A nanobody against a LuxR family regulator from Bellilinea

Target sequence: MKMELTHRERQIMELLCEGKTHHQIALDLKISPKTVESYLTRLYRKLGVHNRSSAVAVYCVEMNRKEF

Starting nanobody: QVQLVESGGGSVQAGGSLRLSCAASGSTDDIVAVGWFRQAPGKEREGVAALYIVFSNTYYANSVKGRFTVSLDNAKNTVYLQMNSLKPEDTALYYCAAMEEYSPDFLNPKLYAYWGQGTQVTVSA

The predicted pose of the binder on its target:
Amino acid sequence: MKMELTHRERQIMELLCEGKTHHQIALDLKISPKTVESYLTRLYRKLGVHNRSSAVAVYCVEMNRKEF
Amino acid sequence: QVQLVESGGGSVQAGGSLRLSCAASGSTDDIVAVGWFRQAPGKEREGVAALYIVFSNTYYANSVKGRFTVSLDNAKNTVYLQMNSLKPEDTALYYCAAMEEYSPDFLNPKLYAYWGQGTQVTVSA
């Protein structure tokens, strides 16, 4: 079974929580927008979700409050 | 296709301990959460404990908090339920189940796609 987000996946999720677009994330991390989309596809599968708004709800709201 | 097999059930006196195992096989990379459920005769199936795998977050019914612990051995694709300080009211058929799509209601049996056959736990006074 798959576990834990990678460091890069966590970076991308934090930027999504800040409301950044895929292009803004690509600029911030110095990678292509296509590479950001590839990360998001793997991220969504790990989370068990199908879109950005569900990923943000899980990571930024539900799980981030329990980070400790 | 995911298959789940429970083991470790049995009879124990009140105050005792048991460890249940749930071995997963098949498309195990599609599992996002594993839950433990129980059903006593004449009662509805209820959520006991669950594990959201990607964050290792655990969830417990109020009746078992502090007594039960869910854990994962990823190398064996096996989830455990350690049950301590067992009470007669814990007597039930225990099932493991797997969730494929995230839902925040981890103790709701209706959100789980795959189920094991169950293992009996009997706690005598």

The target was a LuxR family transcriptional regulator from Bellilinea, possibly just one domain of it. The site took in its first five residues, the stretch from Arg45 to His50, and a helix bearing Val58, Tyr59, Glu62 and Met63. Numbering runs sequentially along each chain rather than by an antibody scheme. All structures and binding effects here were computed, and none has been tested by experiment. Every mutation was made in the nanobody, on the best design so far, which we will call the incumbent.

We began in CDR2, with phenylalanine 55 to asparagine. In this binder, the mutation was predicted to reduce binding. The ring had nestled among the target's Leu5, Leu47, Tyr59 and Met63, whereas asparagine reached only Met63. A small polar amide was probably a poor match for that hydrophobic patch, even though the binder's Val54 now touched Met63 too.

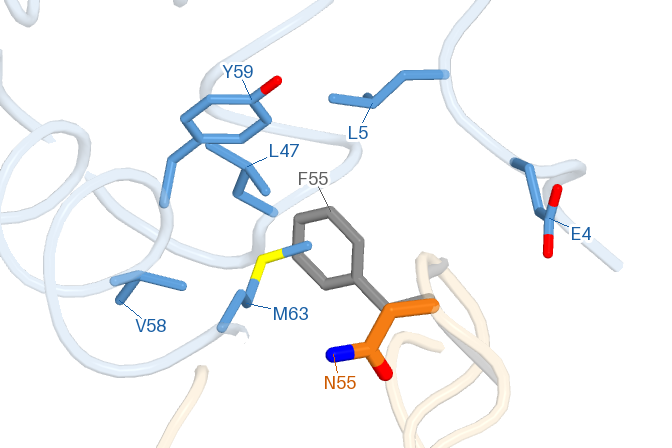
Phenylalanine 55 to asparagine near the target's Leu5, Leu47, Tyr59 and Met63, with the old side chain gray, the new one orange and target residues blue. The close-ups each come from a single predicted structure, whose polar contacts are dashed; the text follows the consensus of the predictions, so the two can differ.

Next came tyrosine 52 to phenylalanine with isoleucine 53 to alanine, both in CDR2. The modeled interface was plausibly less stable afterward. Position 52 lost its hydrogen bond to the backbone of the target's Leu47, and alanine gave up isoleucine's packing on Met1 and Met3. New contacts with the target's Glu62 apparently did not compensate, and either mutation could have been responsible.

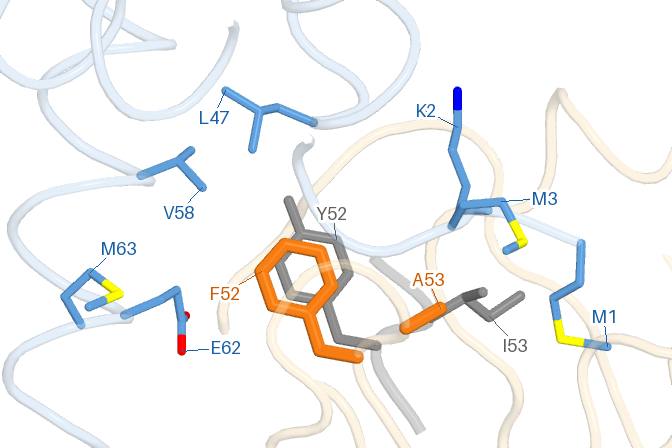
Tyrosine 52 to phenylalanine and isoleucine 53 to alanine, with the target's Met1, Met3, Leu47 and Val58.

The CDR3 mutant tyrosine 102 to arginine showed a predicted loss in affinity. Arginine kept the backbone hydrogen bond with the target's Gly48 and the packing on Gly48 and Val58, and turned a hydrogen bond with Glu62 into a salt bridge. Those contacts do not explain the loss; perhaps a rigid ring fitted better than a flexible, charged chain.

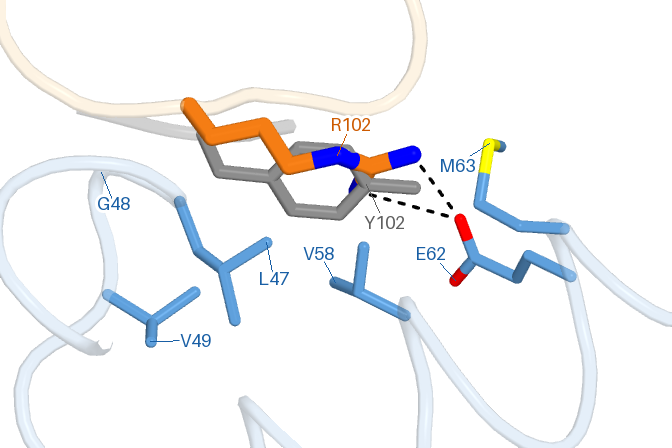
Tyrosine 102 to arginine, with the target's Gly48, Val58 and Glu62.

Proline 104 to lysine with leucine 111 to tyrosine, also in CDR3, was predicted to boost binding. Proline had only grazed the target's Glu62, while lysine lay against it. The opposite charges may have helped, though no salt bridge appeared. Position 111 made no lasting target contact either way, but we cannot divide the credit. Both mutations entered the incumbent.

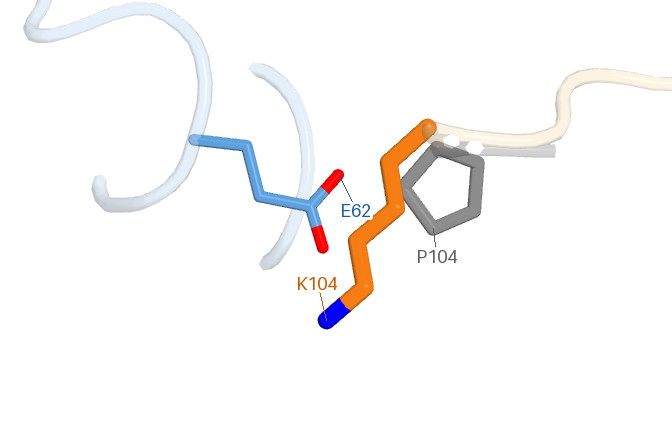
Proline 104 to lysine, with the target's Glu62.

After valine 32 to leucine in CDR1 and phenylalanine 55 to isoleucine, the modeled interface was plausibly less stable. Leucine only brushed the target's Gly48, where valine had packed. Isoleucine kept much of the hydrophobic patch but lost Leu47. The binder gained backbone hydrogen bonds to the target's Met1, Lys2 and Lys66, while its Asp30 lost a salt bridge with Arg45, suggesting a shifted fit that either mutation might have caused.

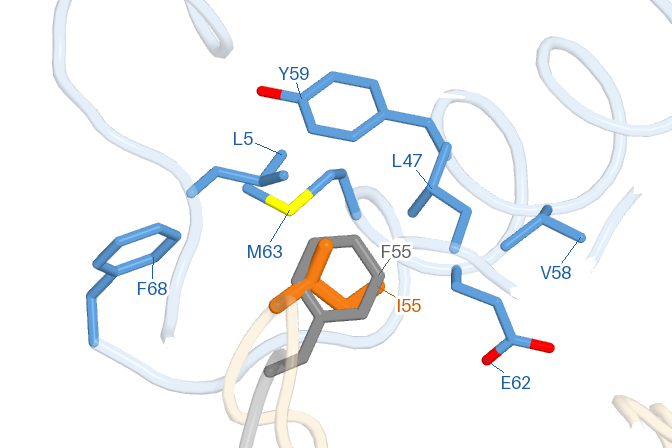
Phenylalanine 55 to isoleucine, with the target's Leu5, Leu47, Tyr59 and Met63.

Serine 56 to proline in CDR2, paired with tyrosine 102 to leucine, gave a large loss in predicted affinity. The mutant could not be placed reliably on the target. Serine had scarcely met the target's Glu4, but proline restricts a loop's backbone, and leucine lacks the hydroxyl that tyrosine offered Glu62. Either could have mattered.

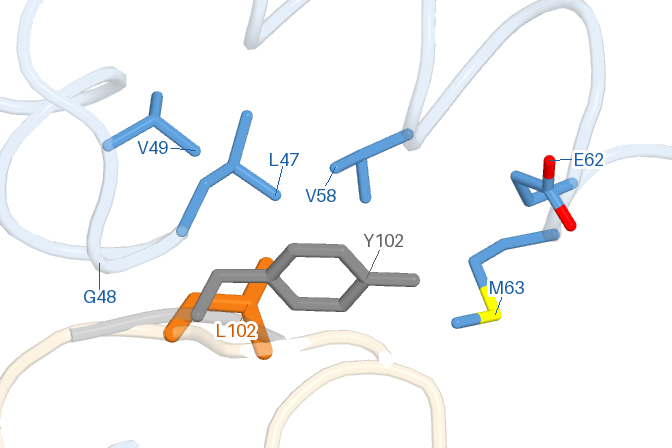
Tyrosine 102 to leucine, with the target's Gly48, Val58, Glu62 and Met63.

Phenylalanine 55 to valine was predicted to reduce binding. Valine still touched the target's Tyr59 and Met63 but no longer Leu5 or Leu47, and the salt bridge from the binder's Asp30 disappeared. Being hydrophobic was apparently insufficient here without the ring's reach.

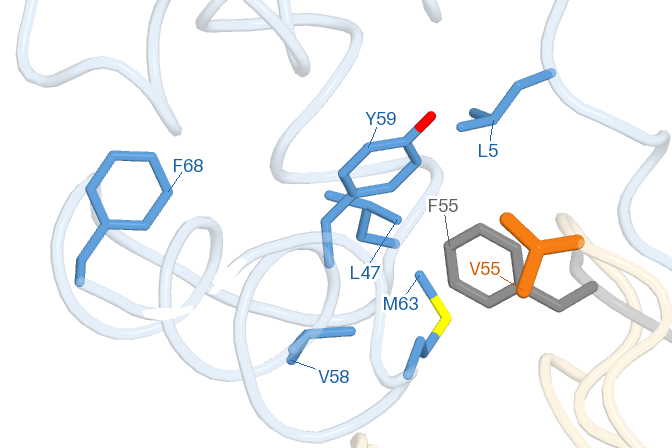
Phenylalanine 55 to valine, with the target's Leu5, Leu47, Tyr59 and Met63.

With tyrosine 52 to phenylalanine and phenylalanine 55 to valine together, the modeled interface was plausibly far less stable. No dependable binding position emerged. This was a steeper fall than with valine alone, so the tyrosine's hydrogen bond to the target's Leu47 may have been steadying an already weakened loop.

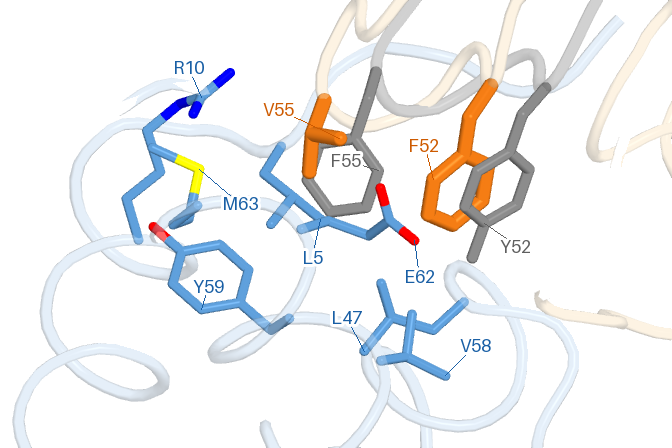
Phenylalanine 55 to valine and tyrosine 52 to phenylalanine, with the target's Leu5, Leu47, Val58 and Met63.

The CDR2 mutant valine 54 to lysine showed a large predicted loss in affinity. Valine had sat against the target's Glu4, Leu5 and Lys46, and the mutant's placement was too uncertain to read contacts from. A long, positive side chain may have been crowded there, or repelled by Lys46.

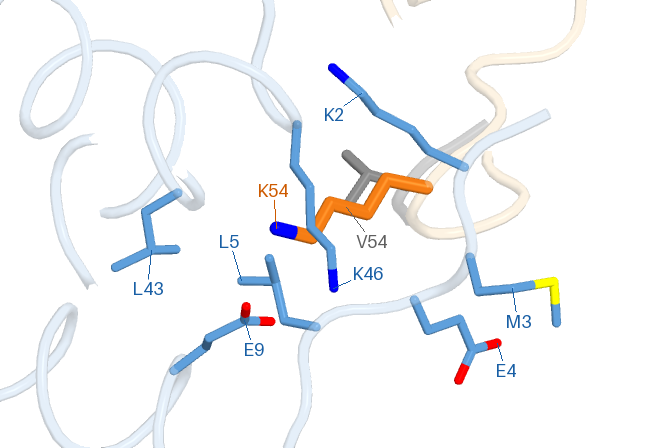
Valine 54 to lysine, laid onto the incumbent's pose, with the target's Glu4, Leu5 and Lys46.

In CDR1, aspartate 30 to tyrosine was predicted to leave binding about the same. The salt bridge with the target's Arg45 gave way to packing on that residue, and the binder's Ile31 picked up Met1. Aromatic rings can lie favorably against arginine, so this may have been an even trade. The incumbent stayed.

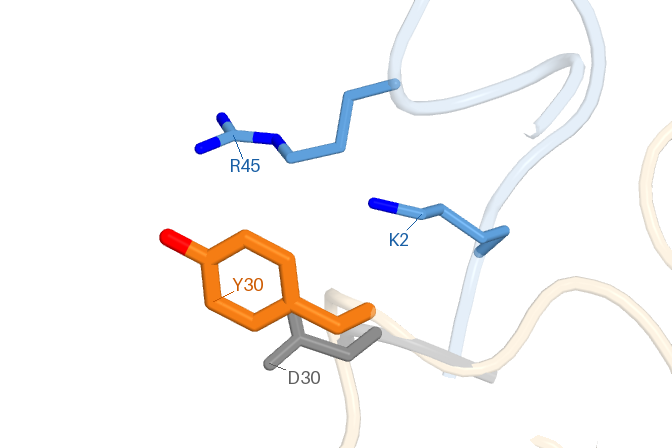
Aspartate 30 to tyrosine, with the target's Lys2 and Arg45.

After the neighboring mutation, aspartate 29 to tyrosine, the modeled interface was plausibly as stable as before. A backbone hydrogen bond to the target's Lys2 was exchanged for packing on Arg45, and the binder's Tyr102 added a contact with Val49. Gains and losses seemed to cancel, and we kept the aspartate.

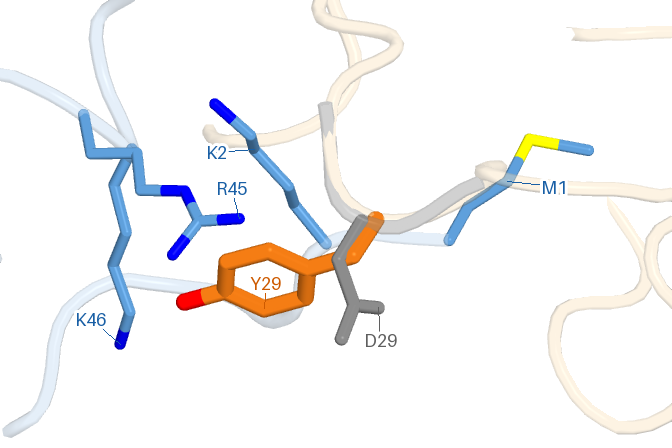
Aspartate 29 to tyrosine, with the target's Lys2 and Arg45.

Aspartate 29 to serine, with asparagine 57 to lysine in CDR2, gave a predicted gain in affinity. Serine hydrogen-bonded to the target's Arg45 in place of the backbone bond to Lys2. Asparagine had rested on the target's Phe68, while lysine merely skimmed Met63. The new bond or the more positive charge might have helped, but neither mutation was tried alone. Both joined the incumbent.

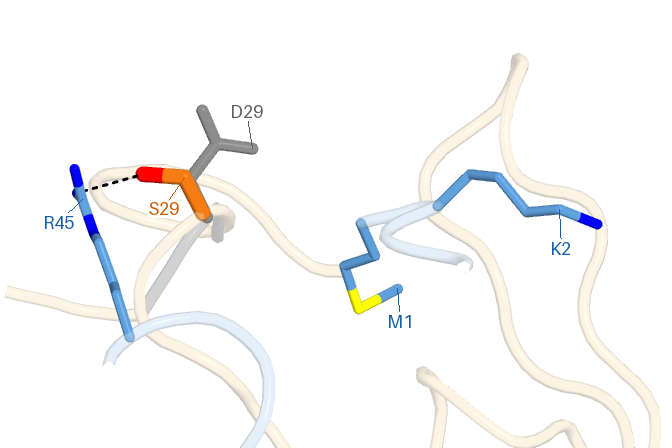
Aspartate 29 to serine, with the target's Met1, Lys2 and Arg45.

On this new background, phenylalanine 55 to asparagine was again predicted to reduce binding. Of the ring's four target partners, only Met63 remained. The binder's Val54 picked up Leu47 and Met63 while leaving Glu4, but evidently could not stand in for the ring.

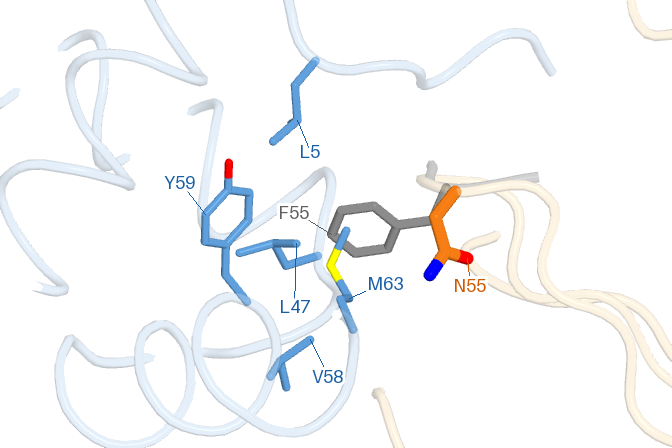
Phenylalanine 55 to asparagine, with the target's Leu5, Leu47, Tyr59 and Met63.

Following aspartate 30 to asparagine and phenylalanine 55 to glycine, the modeled interface was plausibly far less stable. Neither new residue held a target contact, and the binder's Ser29 also let go of Arg45. Removing the ring probably hurt, given the other mutants at 55, but the lost salt bridge may have contributed.

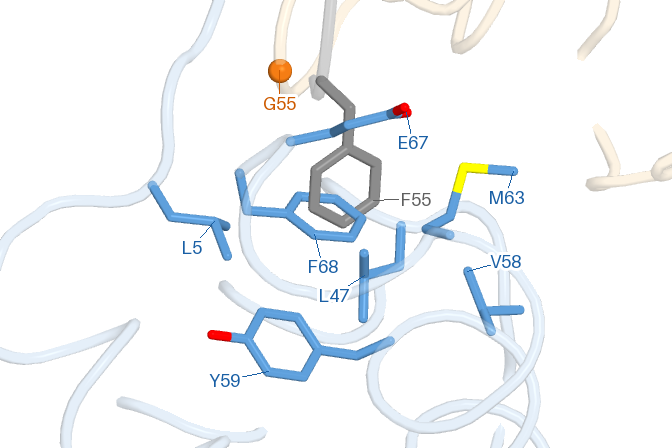
Phenylalanine 55 to glycine, with the target's Leu5, Leu47, Tyr59 and Met63.

The mutant lysine 57 to glutamate showed a predicted loss in affinity. Glutamate actually packed on the target's Met63, which lysine had only skimmed, so the contacts do not account for it. A negative charge may have been unwelcome near the target's acidic Glu62 and Glu67.

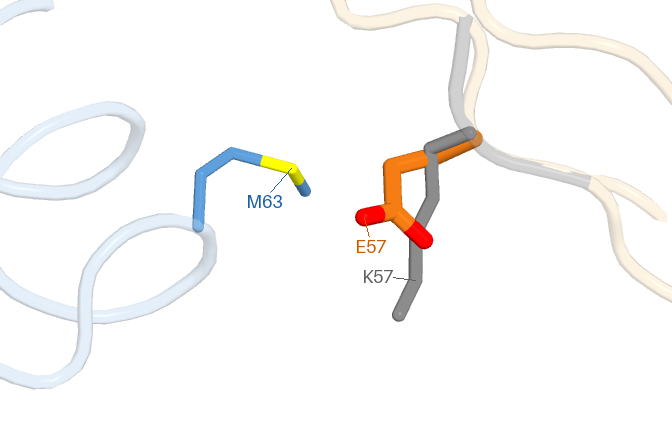
Lysine 57 to glutamate, with the target's Met63.

Isoleucine 53 to lysine was not expected to alter binding appreciably. Packing moved from the target's Met1 to Met3, and the framework's Asn74 and Asn77 lost their hydrogen bonds to the Met1 backbone. The target's chain end was perhaps flexible enough to settle against lysine's hydrocarbon stem. The incumbent was unchanged.

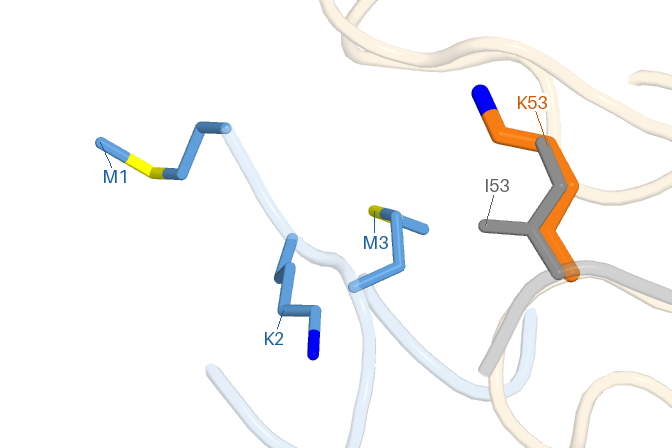
Isoleucine 53 to lysine, with the target's Met1, Lys2 and Met3.

After tyrosine 52 to phenylalanine on its own, the modeled interface was plausibly less stable. The ring still lay on the target's Val58 and Met63, but the hydrogen bond to the Leu47 backbone was gone, as was the contact between the binder's Val32 and the target's Gly48. Since only a hydroxyl had been removed, that bond probably helped hold the binder in place.

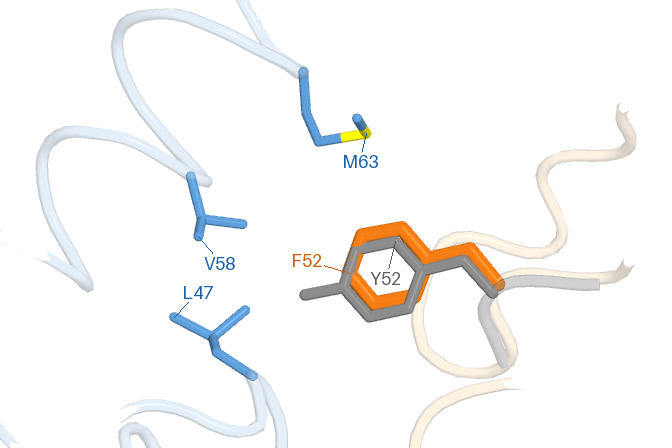
Tyrosine 52 to phenylalanine, with the target's Leu47, Val58 and Met63.

Isoleucine 53 to leucine gave a predicted gain in affinity. Leucine kept the target's Met1 and added Lys2. Around it, the binder's Ser56 hydrogen-bonded to Lys2, its Leu72 packed on Lys2, and its Thr28 met Met1. Moving the side chain's branch outward may have seated the target's chain end more snugly. This mutant became the incumbent.

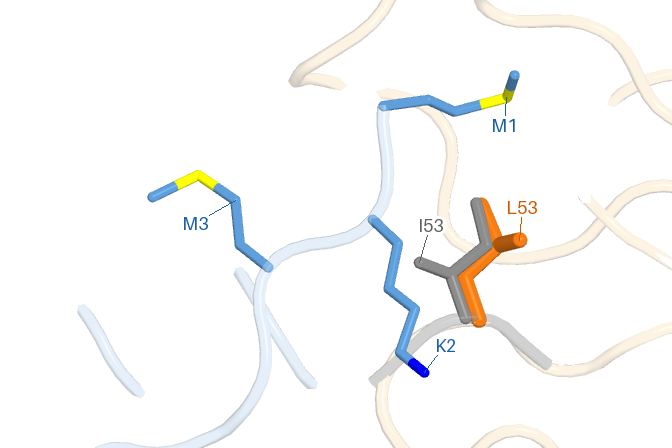
Isoleucine 53 to leucine, with the target's Met1, Lys2 and Met3.

That was the best design overall. It carried Ser29, Leu53, Lys57, Lys104 and Tyr111, had a confidently modeled interface, and was predicted to bind far better than the starting nanobody.

Final nanobody: QVQLVESGGGSVQAGGSLRLSCAASGSTSDIVAVGWFRQAPGKEREGVAALYLVFSKTYYANSVKGRFTVSLDNAKNTVYLQMNSLKPEDTALYYCAAMEEYSKDFLNPKYYAYWGQGTQVTVSA

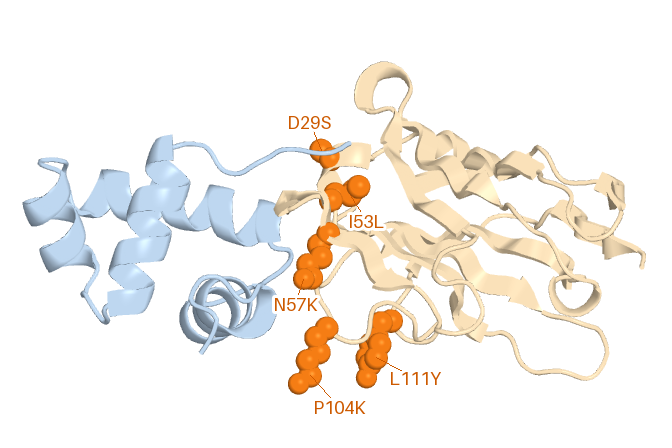
The whole final complex, with the target pale blue, the binder pale orange and side chains that differ from the start as orange spheres.

So what did this target want? The predictions favored a core in the binder's CDR2: a large aromatic Phe55 against the target's Leu5, Leu47, Tyr59 and Met63, a compact Val54 beside it, and Tyr52 with its hydroxyl on the Leu47 backbone. In CDR3 they favored Tyr102, spanning the target's Gly48, Val58 and Glu62.

Around that core, they preferred leucine at binder position 53, against the target's Met1 and Lys2, with the framework's Asn74 and Asn77 hydrogen-bonding to that chain end. Positions 29 and 30, facing the target's Arg45, tolerated either polar or aromatic partners. Lysines at 57 and 104 appeared to suit the region around the target's Glu62, though each arrived with a second mutation. The predictions argued against shrinking position 55, removing the hydroxyl at 52, and placing lysine at 54, glutamate at 57 or arginine at 102.